# Editing a nanobody against a Bacteroidota HMA domain

The target was an HMA domain-containing protein from Bacteroidota, possibly just one domain of it.

Target sequence: MSHHVYKEEYVLVFRTNVKNKRHVKSISPLLDGHTSIIKWNIDLGDIDNVLRIEATQPECAPVIALLQQAGYACEELTD

Starting nanobody: QVQLVESGGGLVQTGDSLRLSCAASGRTSLLQAQGWFRQAPGKERELVAAIELDRDSTYYADFAKGRFTISRDNAKNMLYLRMSSLKPEDTAVYYCAARKGGWDFYDEEFMKYWGQGTQVTVSS

The two are predicted to dock like this:
């Protein structure tokens, strides 16, 4: 019997300083084009400007690097 | 790749109601927002209404509030715009549009996929 590998979706949540239309214009192509990102949204009205990502990988570092390279703060939100 | 096809436009009289439909096909699970835009002759295209798909939140332009209702049928991948109390100034080509990212403004520059448009003409 073959071993069935579970492919999971992971929810990653970040505090950012993405606040307005100009910022979204700069980051949306990067997030839309990333192969591990299934879905994403950002709460521009939240004090933490929360970015929520559904991804195929659990690691936050690639997302943090992506936003930082674009010039934005990005840190994982934990409990 | 997402394809959008509008239908349901036509000629109606002031005060009538009309429902527009937008059929989505292709990789529709990537979409995070959809909306309706309109363009009257000689005017710039303007947002009518939008919906954020995962949160089911809706937005309406001021002229649409109380008269228009945006809705979705997720099983059929259909977006609807029910328009009531139609006025001659609602005469326009209506477009369905969609995008992959989720956030709370719906300017047309951020929409990635567009339908061909459907004409709505409201006679006096």
């Amino acid at each position: 019997m073959s071993h069935h590998v579970y492919k999971e979706e992971y929810v990653l949540v970040f505090r950012t300083n993405v606040k307005n239309k100009r910022h979204v214009k700069s980051i949306s192509p990067l997030l839309d084009g990333h192969t591990s990102i299934i879905k994403w949204n950002i709460d521009l009205g939240d004090i933490d400007n929360v970015l929520r990502i559904e991804a195929t990988q659990p690691e936050c570092a690639p997302v943090i690097a992506l936003l930082q390279q674009a010039g934005y703060a990005c840190e994982e939100l934990t409990d | 790749q997402v394809q959008l096809v509008e239908s349901g436009g036509g000629l109606v009289q002031t005060g009538d109601s009309l429902r527009l439909s937008c059929a989505a096909s292709g990789r529709t699970s990537l979409l995070q927002a959809q909306g309706w835009f309109r363009q009257a002759p000689g005017k710039e295209r303007e947002l009518v209404a939008a919906i954020e798909l995962d949160r089911d939140s809706t937005y309406y332009a001021d002229f649409a509030k109380g008269r228009f209702t945006i809705s979705r049928d997720n099983a059929k991948n259909m977006l609807y715009l029910r328009m009531s109390s139609l006025k001659p100034e609602d005469t326009a080509v209506y477009y369905c549009a969609a995008r992959k990212g989720g956030w709370d403004f719906y300017d047309e520059e951020f929409m990635k996929y567009w339908g061909q448009g459907t004409q709505v003409t409201v006679s006096s």

The site on the target spanned a helical face carrying Lys21, Val24, Lys25 and Asp32, a strand running from Ile38 to Asp43, and the adjoining loop residue Leu44. Numbering is sequential along each chain and follows no antibody scheme.

All structures and binding effects were computed, and none was measured experimentally. Each step edited the nanobody that was best so far, called the reference, and edits were carried forward only where stated.

## The target strand and the loops beside it

Step 1 changed Leu30 to Ile, Asp54 to Gln and Gly102 to Asp, and predicted binding was much weaker. No reliable pose emerged. Previously, Leu30 had grazed target Ile38, Asp54 had formed a salt bridge with target Lys39, and Gly102 had made backbone-to-backbone hydrogen bonds with target Trp40 and Ile42. A side chain at 102 may have obstructed that close approach, although the edit was not isolated.

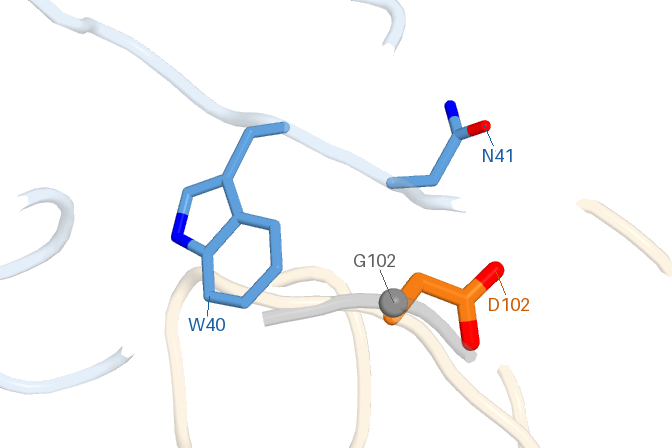
Gly102 to Asp, with the old residue in gray, the new side chain in orange and target Trp40 and Asn41 in blue. Dashes in these pictures mark polar contacts in a single prediction; the description keeps to bonds found in a majority of the models.

Step 2, Leu30 to Met in CDR1, improved predicted binding and became the reference. Both side chains only brushed target Ile38, so the contacts did not explain the gain.

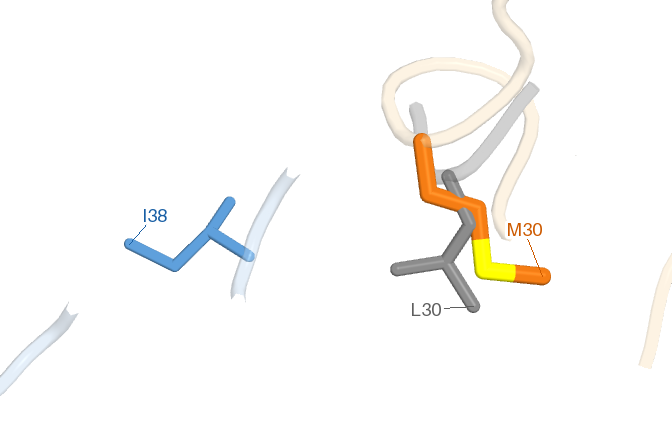
Leu30 to Met beside target Ile38.

## CDR3 between helix and strand

Step 3 paired Phe105 to Tyr with Asp107 to Glu, greatly reducing predicted binding. The ring at 105 kept target Lys21 and Leu44 but lost Val24. Glu107 preserved the salt bridge to target Lys21 without the earlier packing. Looser contact with the helix may have outweighed a new hydrogen bond from binder Lys100 to the target Ile37 backbone.

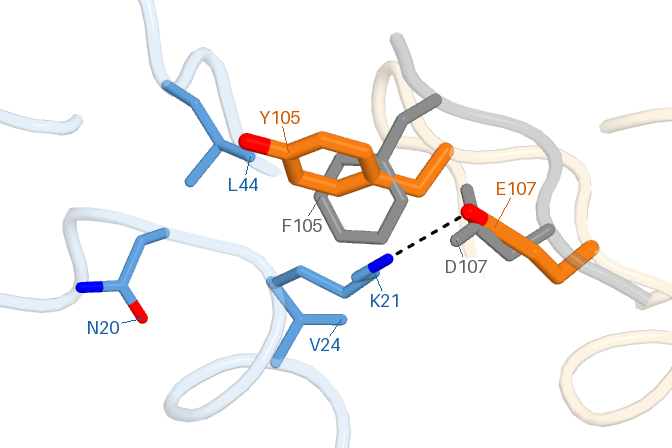
Phe105 to Tyr and Asp107 to Glu near target Lys21, Val24 and Leu44.

With Gly102 to Tyr, Phe105 to Ile and Glu109 to Tyr in step 4, predicted binding was far weaker. The complex could not be placed confidently. Glu109 had only skimmed target Lys25, so crowding at the strand or loss of the Phe105 ring seemed likelier causes.

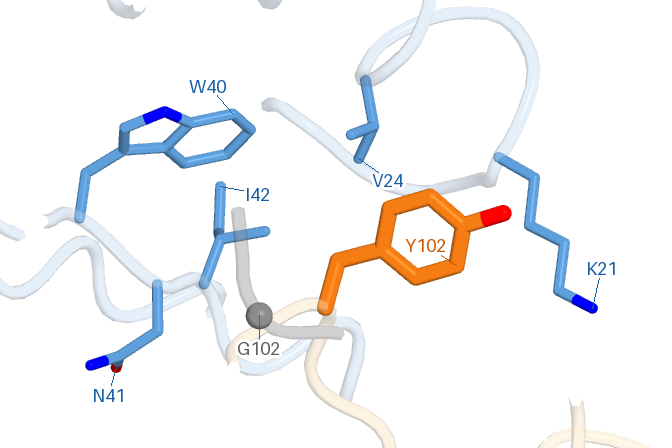
Gly102 to Tyr beside target Trp40, Asn41 and Ile42.

Step 5 combined Arg55 to Ser, Trp103 to Asn and Asp104 to Glu; predicted binding was reduced. Trp103 had rested against target Val24 and Trp40, whereas Asn103 hydrogen-bonded to the target Ile42 backbone, and binder Gly102 lost its own bond there. Positions 55 and 104 gave up faint contacts with target Asp43 and Leu44, respectively. A small amide probably covered the nonpolar surface less well than an indole.

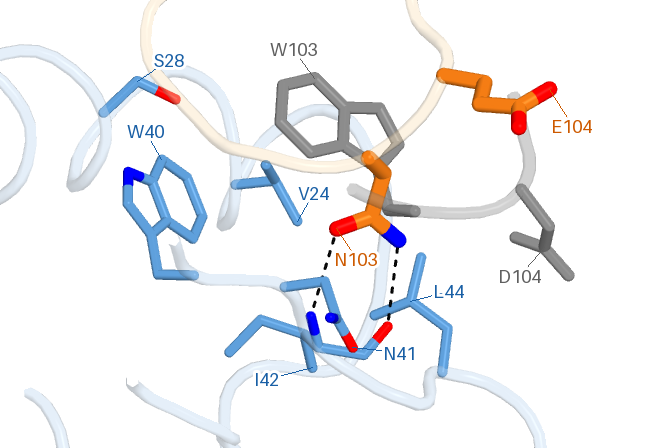
Trp103 to Asn and Asp104 to Glu near target Val24, Trp40, Ile42 and Leu44.

In step 6, Gly101 to Ser and Trp103 to Asn left predicted binding much weaker. Ser101 settled against target Trp40, which glycine had hardly reached, while Asn103 retained only target Val24. The salt bridge from binder Asp54 to target Lys39 also disappeared, and new hydrogen bonds to the target backbone apparently did not compensate.

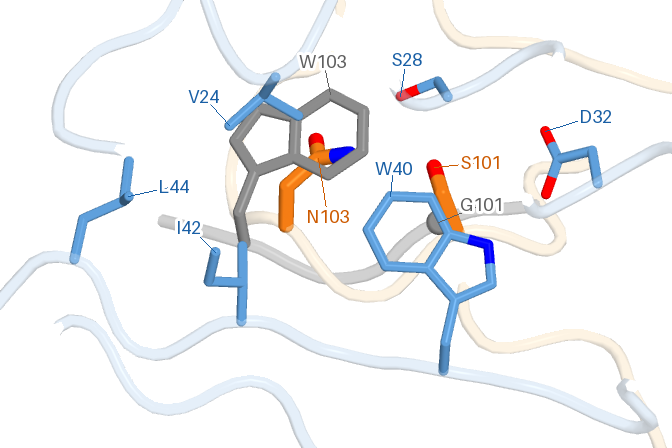
Trp103 to Asn and Gly101 to Ser near target Val24, Asp32 and Trp40.

Step 7 changed only Phe105 to Tyr, and predicted binding was weaker. The ring exchanged target Val24 for Asn20 while keeping Lys21 and Leu44. The added hydroxyl may have drawn it away from a useful hydrophobic contact.

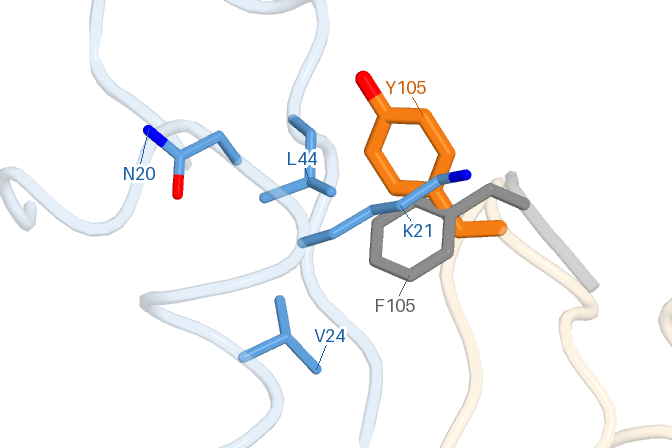
Phe105 to Tyr among target Asn20, Lys21, Val24 and Leu44.

Asp54 to Gly and Phe105 to Asp, in step 8, sharply reduced predicted binding. No dependable pose remained. The edits removed the acid paired with target Lys39 and put a charge where a ring had covered target Val24 and Leu44, probably a costly place to bury one.

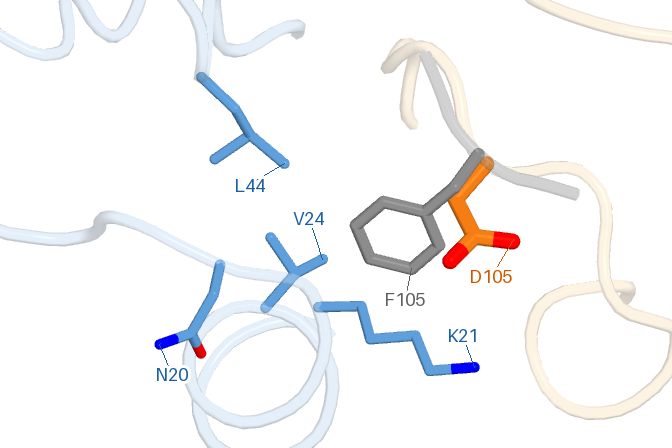
Phe105 to Asp near target Lys21, Val24 and Leu44.

Step 9 brought together Gln32 to Asn, Gly101 to Ser and Phe105 to Tyr, and predicted binding was stronger. Asn32 stayed against target Lys39 and added a hydrogen bond to the target Trp40 backbone. Ser101 packed against that tryptophan, and binder Lys100 gained bonds to the backbones of target Ile37 and Trp40. Binder Trp103 left target Trp40 and gained Lys21, while Tyr105 again lost target Val24.

Firmer attachment along the strand plausibly offset the tyrosine, which had been unfavorable alone. All three edits entered the reference.

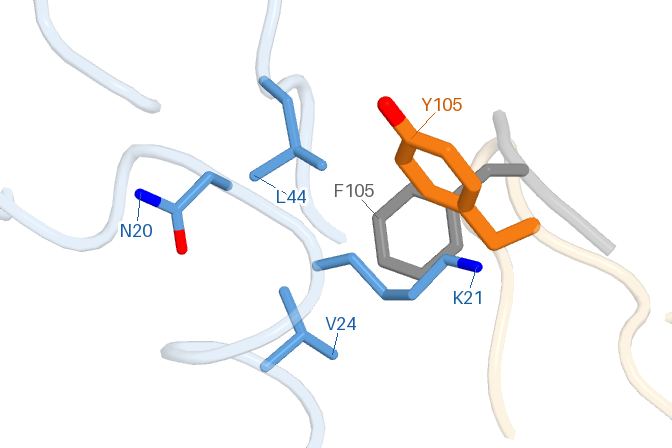
Phe105 to Tyr with target Asn20, Lys21, Val24 and Leu44.

Step 10 changed Met30 to Ile, Arg55 to Ser and Trp103 to Asn, making predicted binding far weaker. The binder had no convincing placement. Met30 and Arg55 had made only glancing contacts, whereas Trp103 had spanned target Lys21, Val24, Ile42 and Leu44, so its loss was the main suspect.

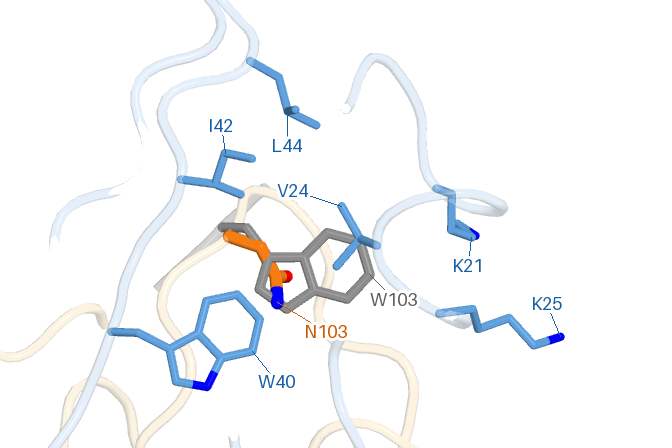
Trp103 to Asn near target Lys21, Val24, Ile42 and Leu44.

## Around target Lys39 and Lys21

After step 11, Asp54 to Val in CDR2, predicted binding was essentially unchanged, and the reference stayed. Aspartate had formed salt bridges with target Lys39 and Arg52 but sat near the like charge of target Glu54. Valine leaned on target Asn41 instead. Lost attraction may have been balanced by new packing and relief from repulsion.

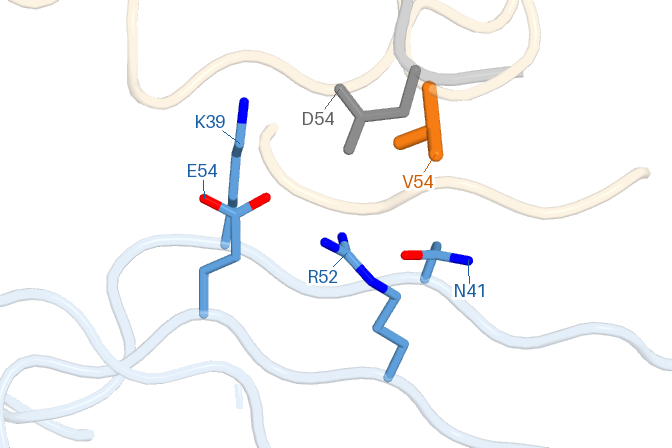
Asp54 to Val among target Lys39, Asn41, Arg52 and Glu54.

Step 12 introduced Asn32 to Asp, Asp54 to Tyr and Phe110 to Trp; predicted binding was greatly reduced. Position 32 lost its bond to target Trp40, and Tyr54 traded salt bridges for contacts with target Asn41 and Arg52. The larger ring at 110 moved from target Lys21 and Lys25 to Val24, Ser28 and Trp40. Binder Lys100 lost its bonds to the target backbone, suggesting that CDR3 had been displaced.

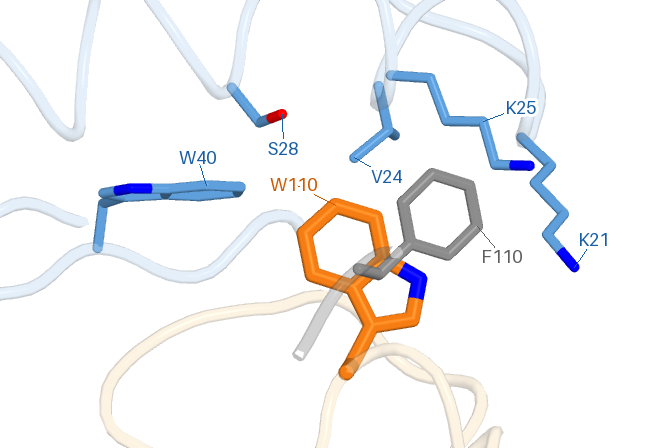
Phe110 to Trp near target Lys21, Val24, Lys25, Ser28 and Trp40.

Tyr105 to Glu weakened predicted binding in step 13. Glutamate still lay against target Lys21 but no longer reached Leu44. Even beside a lysine, a ring's nonpolar surface appeared more useful than a negative charge.

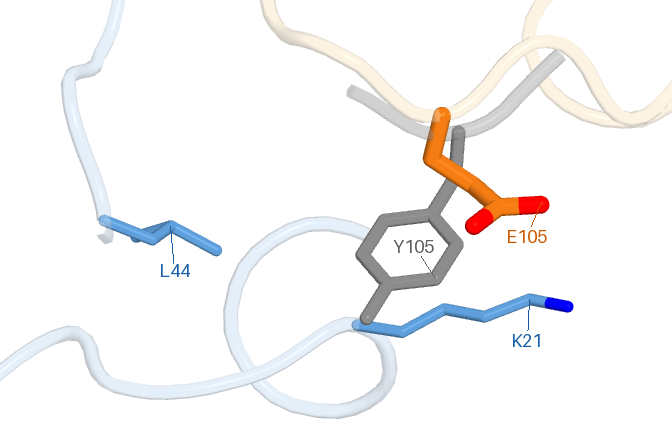
Tyr105 to Glu beside target Lys21 and Leu44.

Step 14 changed Arg55 to Val, Ser101 to Ile and Asp107 to Trp, and predicted binding was much weaker. No trustworthy pose was found. Arg55 had been peripheral, but Trp107 could not replace the salt bridge to target Lys21, and branched Ile101 may have crowded target Trp40.

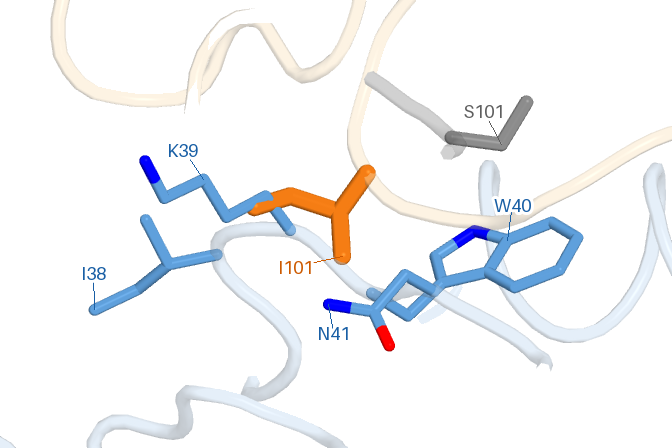
Ser101 to Ile, laid onto the earlier design's pose, beside target Lys39, Trp40 and Asn41.

## CDR1, the central patch and the charged rim

In step 15, Leu31 to Ile and Asn32 to Ala improved predicted binding, and both joined the reference. Binder Leu31 had scarcely met target Lys39, whereas Ile31 hydrogen-bonded to it through its own backbone. Ala32 kept the packing on that lysine while giving up the bond to target Trp40. The pair may have let CDR1 sit more comfortably against the strand.

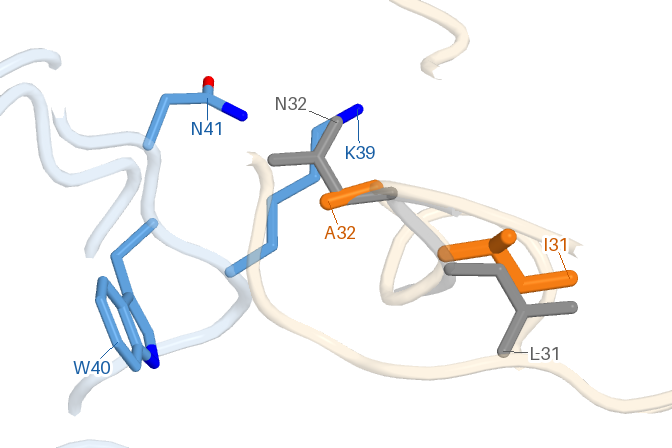
Asn32 to Ala and Leu31 to Ile beside target Lys39, Trp40 and Asn41.

Step 16 combined Ala32 to Asn, Trp103 to Asn and Lys112 to Arg, with far weaker predicted binding. Position 32 still lay on target Lys39, but binder Asp54 lost its salt bridge there, and Asn103 kept only target Val24 from the indole's broad footprint. New packing of Arg112 on target Asp32 was apparently too little in return.

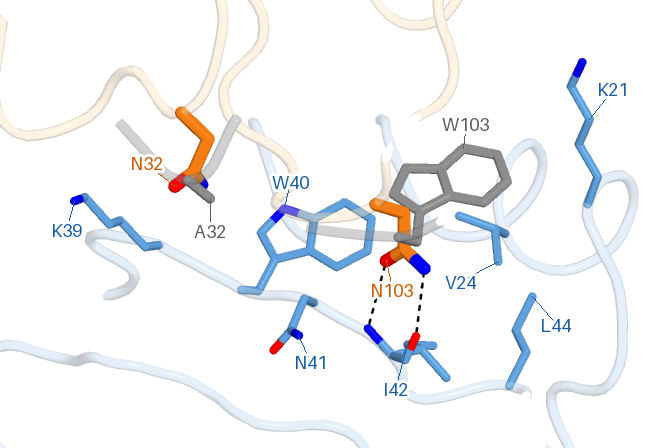
Trp103 to Asn and Ala32 to Asn near target Val24, Lys39, Ile42 and Leu44.

Asp54 to Gln and Glu109 to Asp left predicted binding about the same in step 17, and neither was kept. Gln54 exchanged attraction to target Lys39 and repulsion from target Glu54 for packing on target Asn41 and Arg52, with a hydrogen bond to the latter. The shorter Asp109 lost the salt bridge to target Lys25. Gains and losses seemed to cancel.

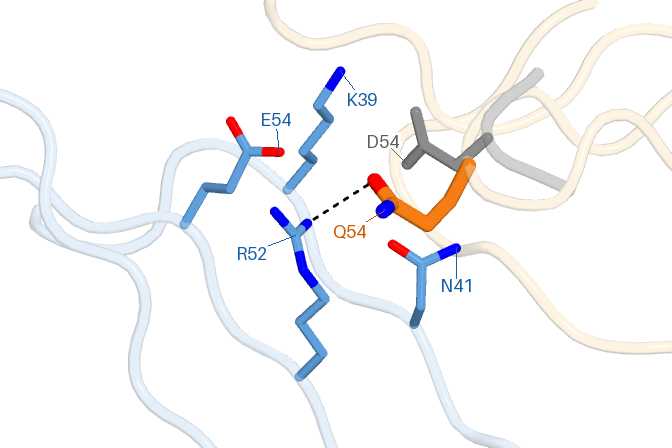
Asp54 to Gln among target Lys39, Asn41, Arg52 and Glu54.

Step 18, Trp103 to Asn with Lys112 to Arg, reduced predicted binding. Arg112 formed a salt bridge with target Asp32, which lysine had only grazed, but Asn103 made just faint contact with target Val24 and Ile42. Lost hydrophobic packing probably outweighed the new charge pair.

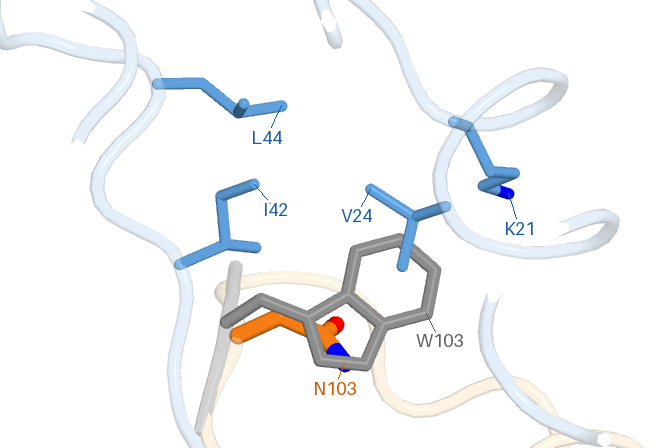
Trp103 to Asn with target Lys21, Val24, Ile42 and Leu44.

With Arg55 to Trp, Ser101 to Ile and Phe110 to Glu in step 19, predicted binding was greatly reduced. The pose was too uncertain to interpret. Arg55 had only brushed target Asp43, but added bulk there or beside target Trp40 could have contributed, as could removing the ring that lay on target Lys21 and Lys25.

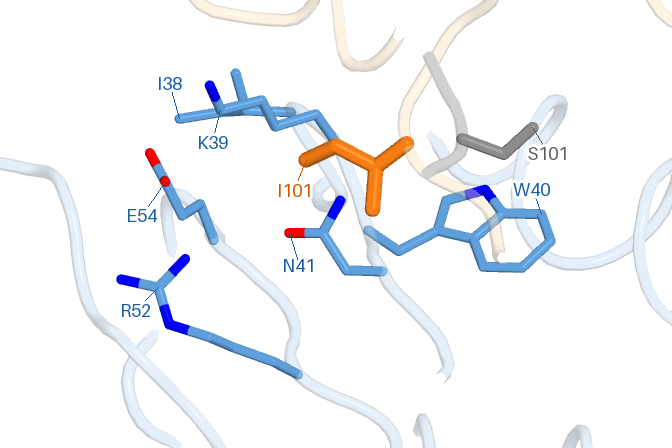
Ser101 to Ile, laid onto the earlier design's pose, near target Ile38, Lys39, Trp40 and Asn41.

## The whole interface

The best design came from step 15 and carried Leu30 to Met, Leu31 to Ile, Gln32 to Ala, Gly101 to Ser and Phe105 to Tyr. Its predicted binding was much stronger than at the start, and its interface was modelled with confidence.

Final nanobody: QVQLVESGGGLVQTGDSLRLSCAASGRTSMIAAQGWFRQAPGKERELVAAIELDRDSTYYADFAKGRFTISRDNAKNMLYLRMSSLKPEDTAVYYCAARKSGWDYYDEEFMKYWGQGTQVTVSS

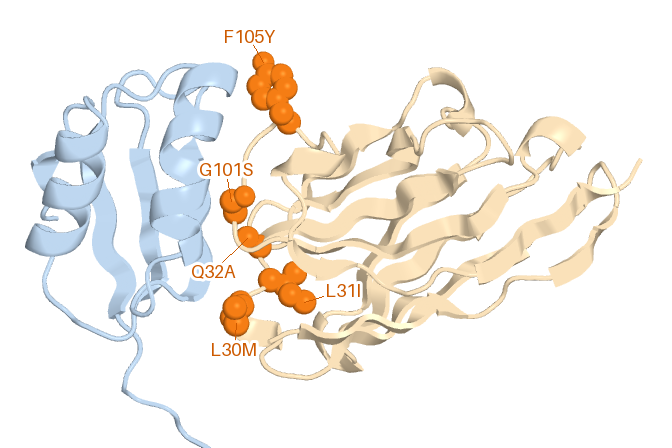
The final complex, with the target in pale blue, the binder in pale orange and side chains that differ from the start as orange spheres.

The predictions favored a CDR3 held closely against the target strand. Binder Lys100 bonded to the backbones of target Asp32, Ile37 and Trp40, small Ser101 fitted against Trp40, and Gly102 paired with target Trp40 and Ile42. In CDR1, the favored residues were Met30 and the pair Ile31 and Ala32, which met target Lys39.

Over the helix and target Leu44, the predictions favored aromatic binder residues: Trp103, Phe110 and a ring at 105, where Phe beat Tyr in the direct comparison. Binder Asp107 and Glu109 complemented target Lys21 and Lys25, while binder position 54, facing mixed charges, tolerated Val or Gln.

The changes to avoid, on these predictions, were an acid at 105, bulk at 101, a side chain at 102, and replacement of Trp103 or Phe110. Only the first was tested alone; the others were inferred from combined edits.